Editing a nanobody against a DUF3291 domain

The surface this nanobody covers, on a DUF3291 domain-containing protein from Microbacteriaceae, is a helical face together with a nearby strand and loops, one of them at the N-terminus. All structures and binding effects described here are inferred by computation, not observed in experiments.

Target sequence: MPGSPWTSVLELDPGHEYVVMATRFTVQSRRRLLGIMASTQQLWQSLPTTAGLAGHQFAVAPVRGTLSTLTAWRDRPSLDAFVRGPLHASLATDTRPLMQASRFVDWVTLGSDLPPTWRGADDRLDAA

Starting nanobody: EVQLVESGGGLVQAGGSLRLSCVASGITDGLKLMAWYRQPPGNERDWVATILDDITGYADSVKGRFTVSRDNAKNTLYLQMNSLEPEDTATYYCWDFFRPIWGQGTLVTVSS

Structure prediction before any mutation:
Amino acid sequence: MPGSPWTSVLELDPGHEYVVMATRFTVQSRRRLLGIMASTQQLWQSLPTTAGLAGHQFAVAPVRGTLSTLTAWRDRPSLDAFVRGPLHASLATDTRPLMQASRFVDWVTLGSDLPPTWRGADDRLDAA
Amino acid sequence: EVQLVESGGGLVQAGGSLRLSCVASGITDGLKLMAWYRQPPGNERDWVATILDDITGYADSVKGRFTVSRDNAKNTLYLQMNSLEPEDTATYYCWDFFRPIWGQGTLVTVSS
Repeated sequence: MPGSPWTSVLELDPGHEYVVMATRFTVQSRRRLLGIMASTQQLWQSLPTTAGLAGHQFAVAPVRGTLSTLTAWRDRPSLDAFVRGPLHASLATDTRPLMQASRFVDWVTLGSDLPPTWRGADDRLDAA
Repeated sequence: EVQLVESGGGLVQAGGSLRLSCVASGITDGLKLMAWYRQPPGNERDWVATILDDITGYADSVKGRFTVSRDNAKNTLYLQMNSLEPEDTATYYCWDFFRPIWGQGTLVTVSS
């Protein structure tokens, strides 16, 4: 599956509990997927300086028209602040009419178990 | 360390053509999800085109005139620009979603 490598933003503490969030978006029109990806560029550029973000990764399945993301957060308030932030909120508002389906899930894992795997994330997304 | 370097910009008359190149150094897994953006003078960066494997997407303002492509043997992303208009005047930037990283830009000036 085409995707980015895992990108670490913070040094991981093996004994610290991190919050991982996985998302999966399926677009209405797969031919528009790359344009929708382009609209997320500012979000991706902001990640190295996003408070509390420990790491991230994304994957694209253009044949199925899906975009998936993984993020790991030092704590839940940091994840909540990112989700409620104006950049994320604006992107969610602009892209929602373009989506066929959206799924998301979060869970806690130890730093020793990061980075998460796409298999583990997909299993959780499927059960959600 | 990954670096992206654009080249091929210059001054061209309206109706003309240019081909831009973006050479990536320091990659080992090939060019996968890449894009061109442009920044007109005094304005924000606008999306131009994206390529993922063999799938391409274009902004409406350039569709039919611009073609994005890549050569993974040379780690190079290309933008073929035809039927250029003065409104295409901008600094053109290569973007790699996966790193993520910008190139330094190449200036295209289209005179009427």

Residues are numbered sequentially along each chain, not by an antibody scheme. Edits are always to the binder, and target residues are marked as such. Each step is compared with the working design, the best one so far.

1. F97Y adds a hydroxyl to a CDR3 ring that lies against target M37, A38 and W44. Predicted engagement of the target is essentially unchanged, and F97 stays. The tyrosine keeps target W44 and trades the other two for target F58, apparently an even exchange.

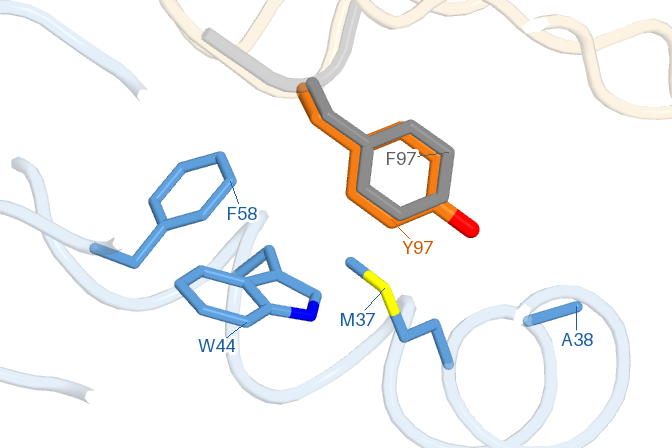
F97Y beside target M37, A38, W44 and F58, with the old side chain gray, the new one orange and target residues blue. Dashes in these pictures mark polar contacts in a single prediction; a bond that most other predictions lack is treated as absent in the text.

2. L52Q puts an amide in place of a CDR2 leucine nestled among target P2, L34 and V60. The edit appears to impair modelled binding severely and is dropped. The variant cannot be placed reliably on the target. A polar group probably pays to shed its water in this oily patch and gains little in return.

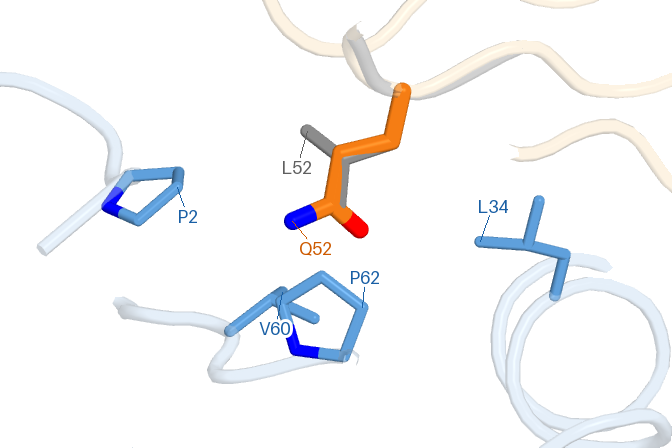
L52Q, laid onto the earlier design's pose, near target P2, L34, V60 and P62.

3. L33K alters a CDR1 leucine touching target F58, while F98L shrinks a CDR3 ring touching target G3, S4 and F58. With both applied, predicted binding is greatly reduced, and the pair is discarded. No dependable binding position emerges. Burying a charge beside an aromatic ring is a plausible cause, though this step cannot separate the edits.

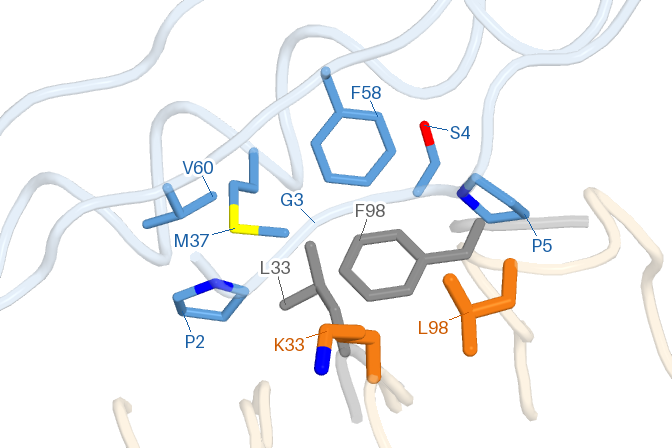
L33K and F98L with target G3, S4, M37 and F58.

4. T50S removes a methyl group from a CDR2 residue resting on target L34. It seems inconsequential for computed binding, so T50 remains. Serine still reaches target L34, and although binder L33 slips off target F58, the methyl appears to contribute little.

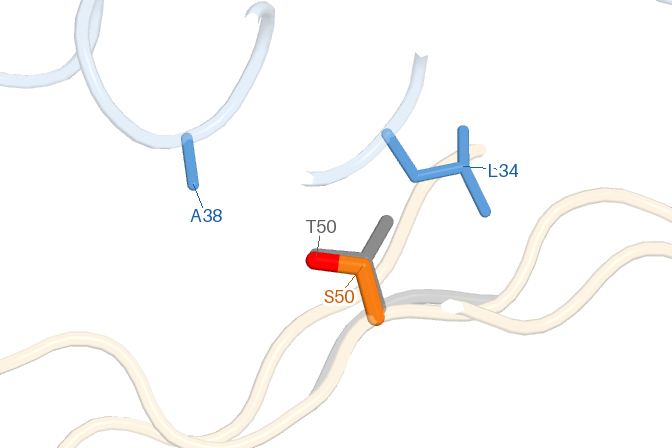
T50S next to target L34 and A38.

5. F98L, now alone, replaces the ring that meets target G3, S4 and F58. Predicted binding improves, and the edit joins the working design. Leucine retains target S4 and F58, so a smaller side chain may sit more comfortably beside the N-terminal loop. This also points to the lysine as the likelier problem in step 3.

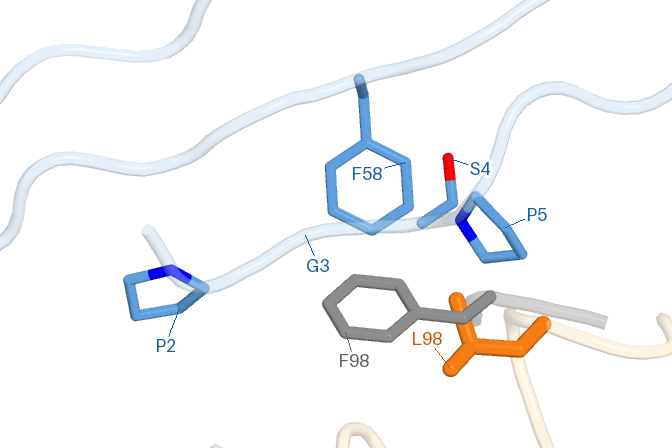
F98L among target G3, S4, P5 and F58.

6. T50L and I55F enlarge two CDR2 residues, both touching target L34 and the latter also target P62. Introduce them and the expected result is stronger binding, so both are kept. L50 spans target L34, M37 and A38, while F55 rests on target P62. Broader nonpolar coverage may outweigh the loss of binder L33's contact with target M37 and binder F97's with target A38, but neither edit can be credited alone.

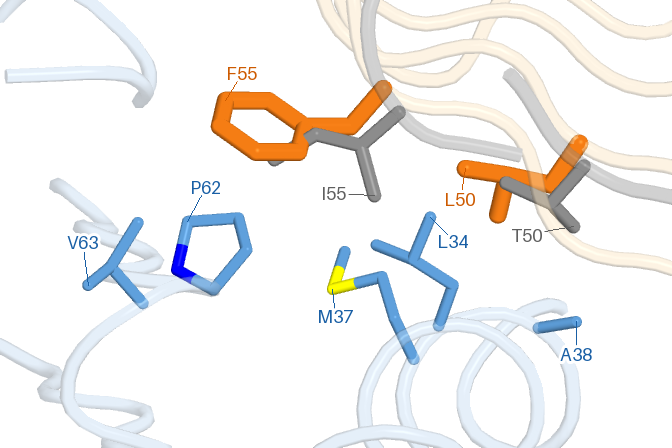
T50L and I55F with target L34, M37, A38 and P62.

7. L50Y and L52W install large rings where one leucine meets target L34, M37 and A38 and the other meets target P2, L34 and V60. Predicted engagement falls sharply, and both leucines stay. The variant has no trustworthy docked arrangement, perhaps because the space around target L34 cannot hold so much bulk.

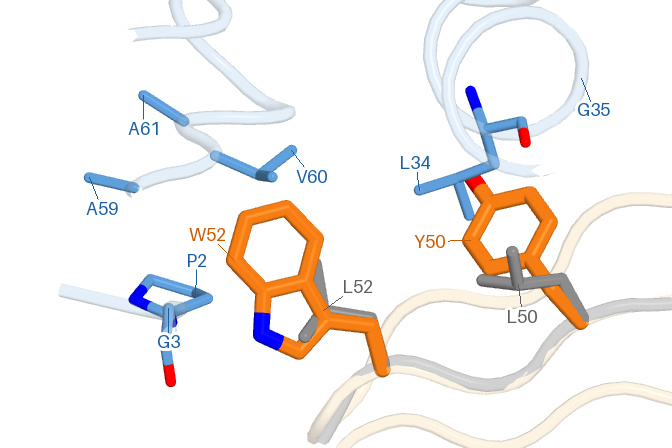
L50Y and L52W, laid onto the earlier design's pose, near target P2, L34, G35 and V60.

8. F55Y adds a hydroxyl to the ring on target P62, and P100F replaces a CDR3 proline touching target P48. Together they appear to weaken modelled binding and are set aside. Y55 adds target R30, and F100 reaches target S4, W44, H56 and F58, while binder L98 loses target W44. The added contacts do not explain the decline, though removing proline may loosen the loop.

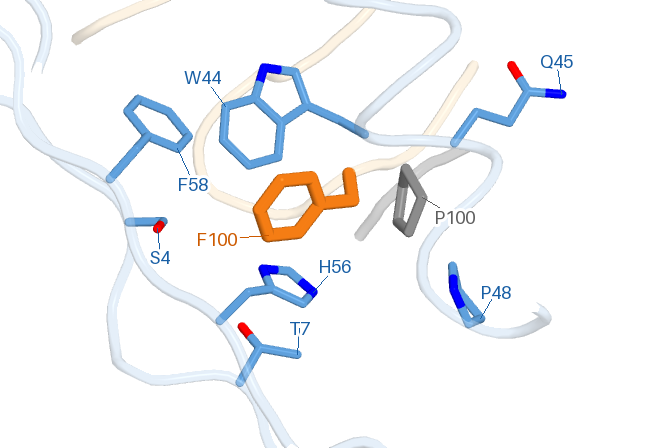
P100F with target S4, W44, P48, H56 and F58.

9. W95Y changes a CDR3 residue lying on target Q41 and Q45, and L98F restores the ring where leucine now touches target S4 and W44. With these applied, predicted binding is reduced, and neither is kept. Y95 hydrogen bonds to both glutamines, but binder framework W102 loses its bond to target Q45. F98 meets target S4, P5 and F58, and step 5 makes it the likelier liability.

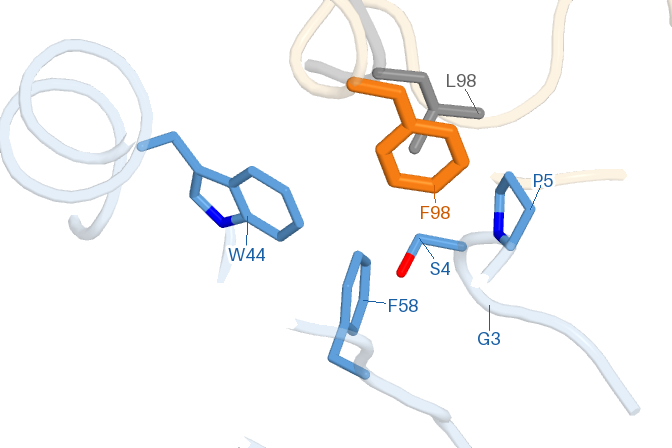
L98F beside target S4, P5, W44 and F58.

10. L50V shortens the side chain on target L34, M37 and A38. G57D adds an acid where a CDR2 glycine only grazes target L34, and W95Y again replaces the tryptophan on target Q41 and Q45. The combination seems favorable to computed binding, and all three enter the working design. D57 forms a salt bridge with target R32 and a hydrogen bond to the backbone of target G35. Y95 hydrogen bonds to target Q41, and V50 keeps only target L34. The new polar pairings are a plausible source of the gain, although no edit is isolated here.

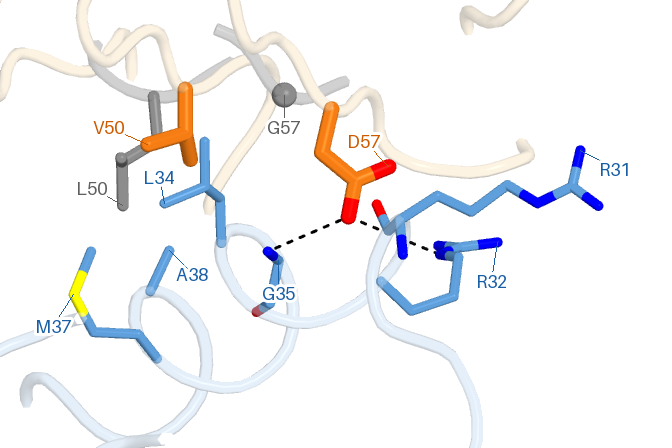
L50V and G57D with target R32, L34, G35, M37 and A38.

11. L33V shortens the CDR1 leucine, which now bridges target M37 and F58. Predicted binding deteriorates, so leucine is retained. Valine only brushes target M37, suggesting that this position needs reach as well as nonpolar character.

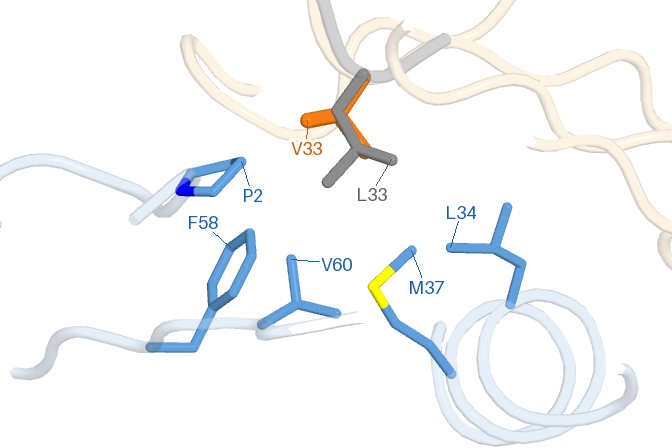
L33V near target M37 and F58.

12. V50T, F55L and L98F alter residues touching target L34, P62 and G3, respectively. Introduce all three and the result is a steep predicted decline, so none is adopted. T50 and L55 keep their partners, and F98 spreads over target P2, G3, S4 and F58. Elsewhere, binder Y37, W47 and D57 lose packing against target A38, S39 and G35, respectively. The binder may sit less snugly on the helical face, but the cause cannot be assigned to one edit.

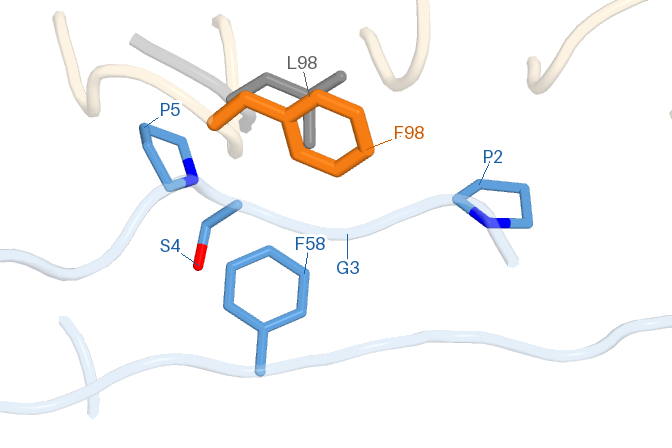
L98F against target P2, G3, S4, P5 and F58.

13. D57N neutralizes the acid paired with target R32 and G35, and Y58G strips a CDR2 side chain that just skims target R32. Modelled engagement wanes, and the working design stands. N57 makes only glancing contacts, G58 makes no lasting ones, and binder Y95 loses its hydrogen bond to target Q41. The missing salt bridge is a likely contributor.

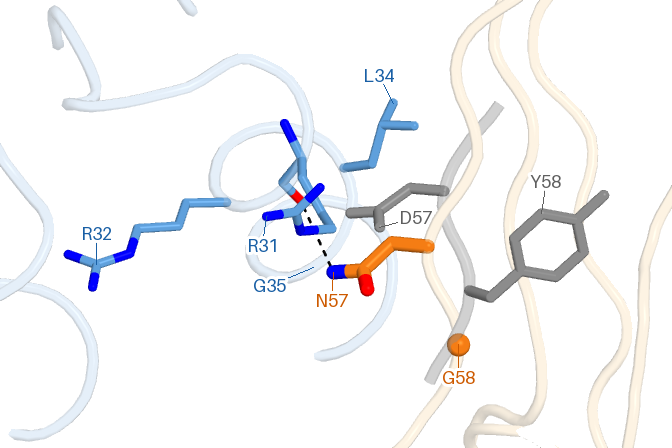
D57N and Y58G with target R31, R32, L34 and G35.

14. F55I, Y95W and L98F restore starting residues at positions touching target P62, Q41 and G3, respectively. They appear to impair predicted binding and are not carried forward. I55 adds target L34, W95 adds target Q45, and F98 adds target S4 and F58. However, the hydrogen bond from position 95 disappears, as does a salt bridge between binder framework D60 and target R32. The extra packing may not repay these polar losses.

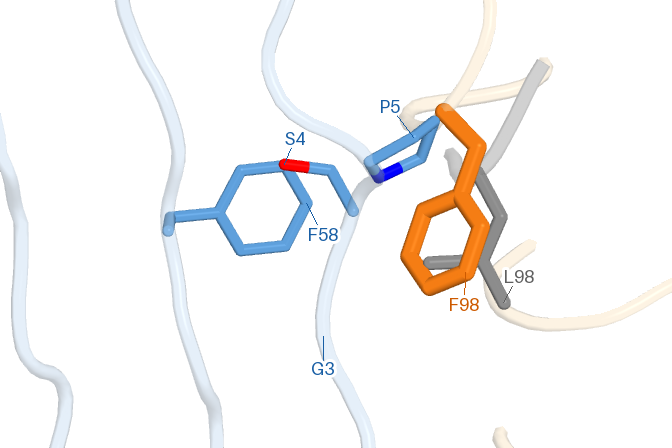
L98F with target G3, S4, P5 and F58.

15. F55I removes the ring on target P62, while D57L makes the partner of target R32 and G35 nonpolar. With this pair applied, expected binding is much reduced, and both are rejected. I55 moves to target R30 and L34, L57 lies on target R31 and L34, and binder L33 loses target M37 and F58. Leucine cannot form the salt bridge, which may let the interface shift.

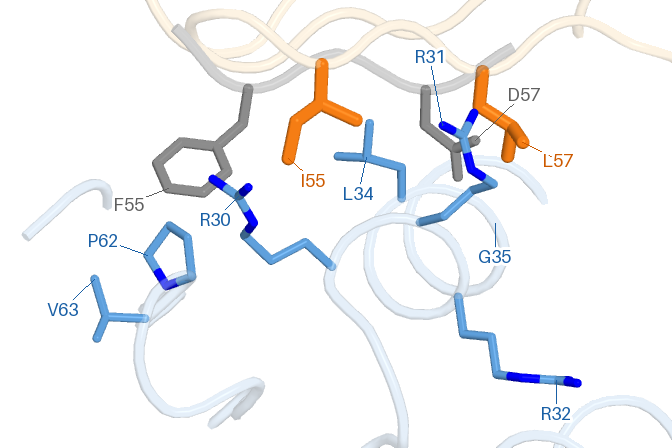
F55I and D57L near target R30, R31, R32, L34 and P62.

16. L98V trims the leucine touching target G3. The edit seems to make little difference to computed binding, and L98 stays. Valine makes only light contact with target G3, S4 and P5, so close packing here is probably dispensable.

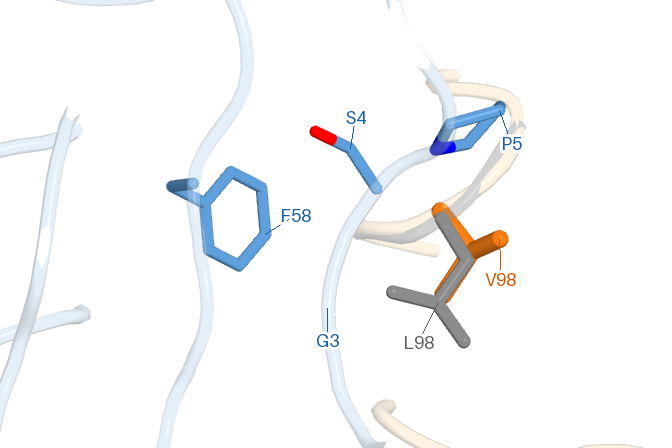
L98V beside target G3, S4, P5 and F58.

17. D57N, by itself, swaps the carboxylate that engages target R32 and G35 for an amide of similar size. Predicted binding deteriorates sharply, and D57 is retained. N57 hydrogen bonds to the backbone of target R31 instead, while binder D60 loses its salt bridge and binder Y95 its hydrogen bond. The charge thus appears to steady a wider network. The contacts do not explain why the loss is milder with Y58G in step 13.

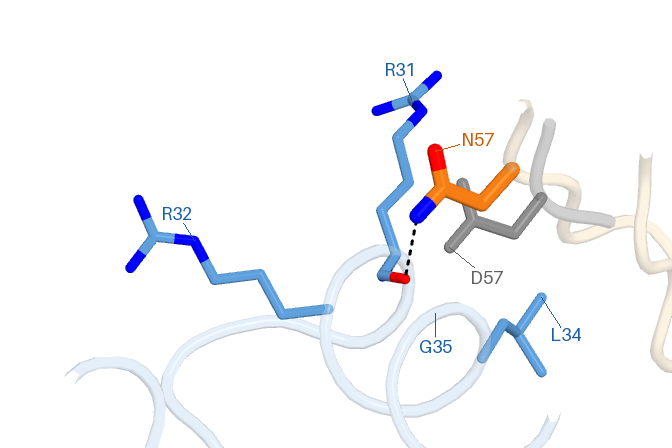
D57N with target R31, R32, L34 and G35.

The best design overall comes from step 10 and carries T50V, I55F, G57D, W95Y and F98L relative to the start. It is predicted to bind far better than the starting nanobody, with a confidently modelled interface.

Final nanobody: EVQLVESGGGLVQAGGSLRLSCVASGITDGLKLMAWYRQPPGNERDWVAVILDDFTDYADSVKGRFTVSRDNAKNTLYLQMNSLEPEDTATYYCYDFLRPIWGQGTLVTVSS

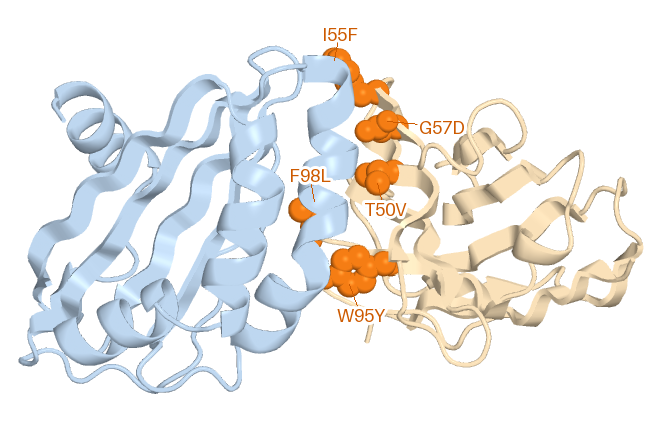
The final complex, with the target pale blue, the binder pale orange and side chains that differ from the start as orange spheres.

For this target, the predictions favor a nonpolar center with polar anchors on the helical face. Binder position 57 wants an acid, which joins binder D60 in pairing with target R32. Leucine suits position 33, reaching target M37 and F58, and position 52, against target P2, L34 and P62. A compact aliphatic residue, leucine or valine, is preferred at 98 beside the target's N-terminal loop.

V50 on target L34, F55 on target P62 and Y95 on target Q41 belong to the best combination, though their separate contributions are unresolved. Position 97 accepts phenylalanine or tyrosine in the starting design. Binder framework residues Y37, W47 and W102, never edited, cover the target's helical face from G35 to Q45.

The predictions disfavor a neutral residue at 57, a polar one at 52, a shorter or probably a charged one at 33, phenylalanine at 98, and large rings at 50 and 52 together. Added contacts alone are a poor guide, since several variants gain them while losing predicted binding.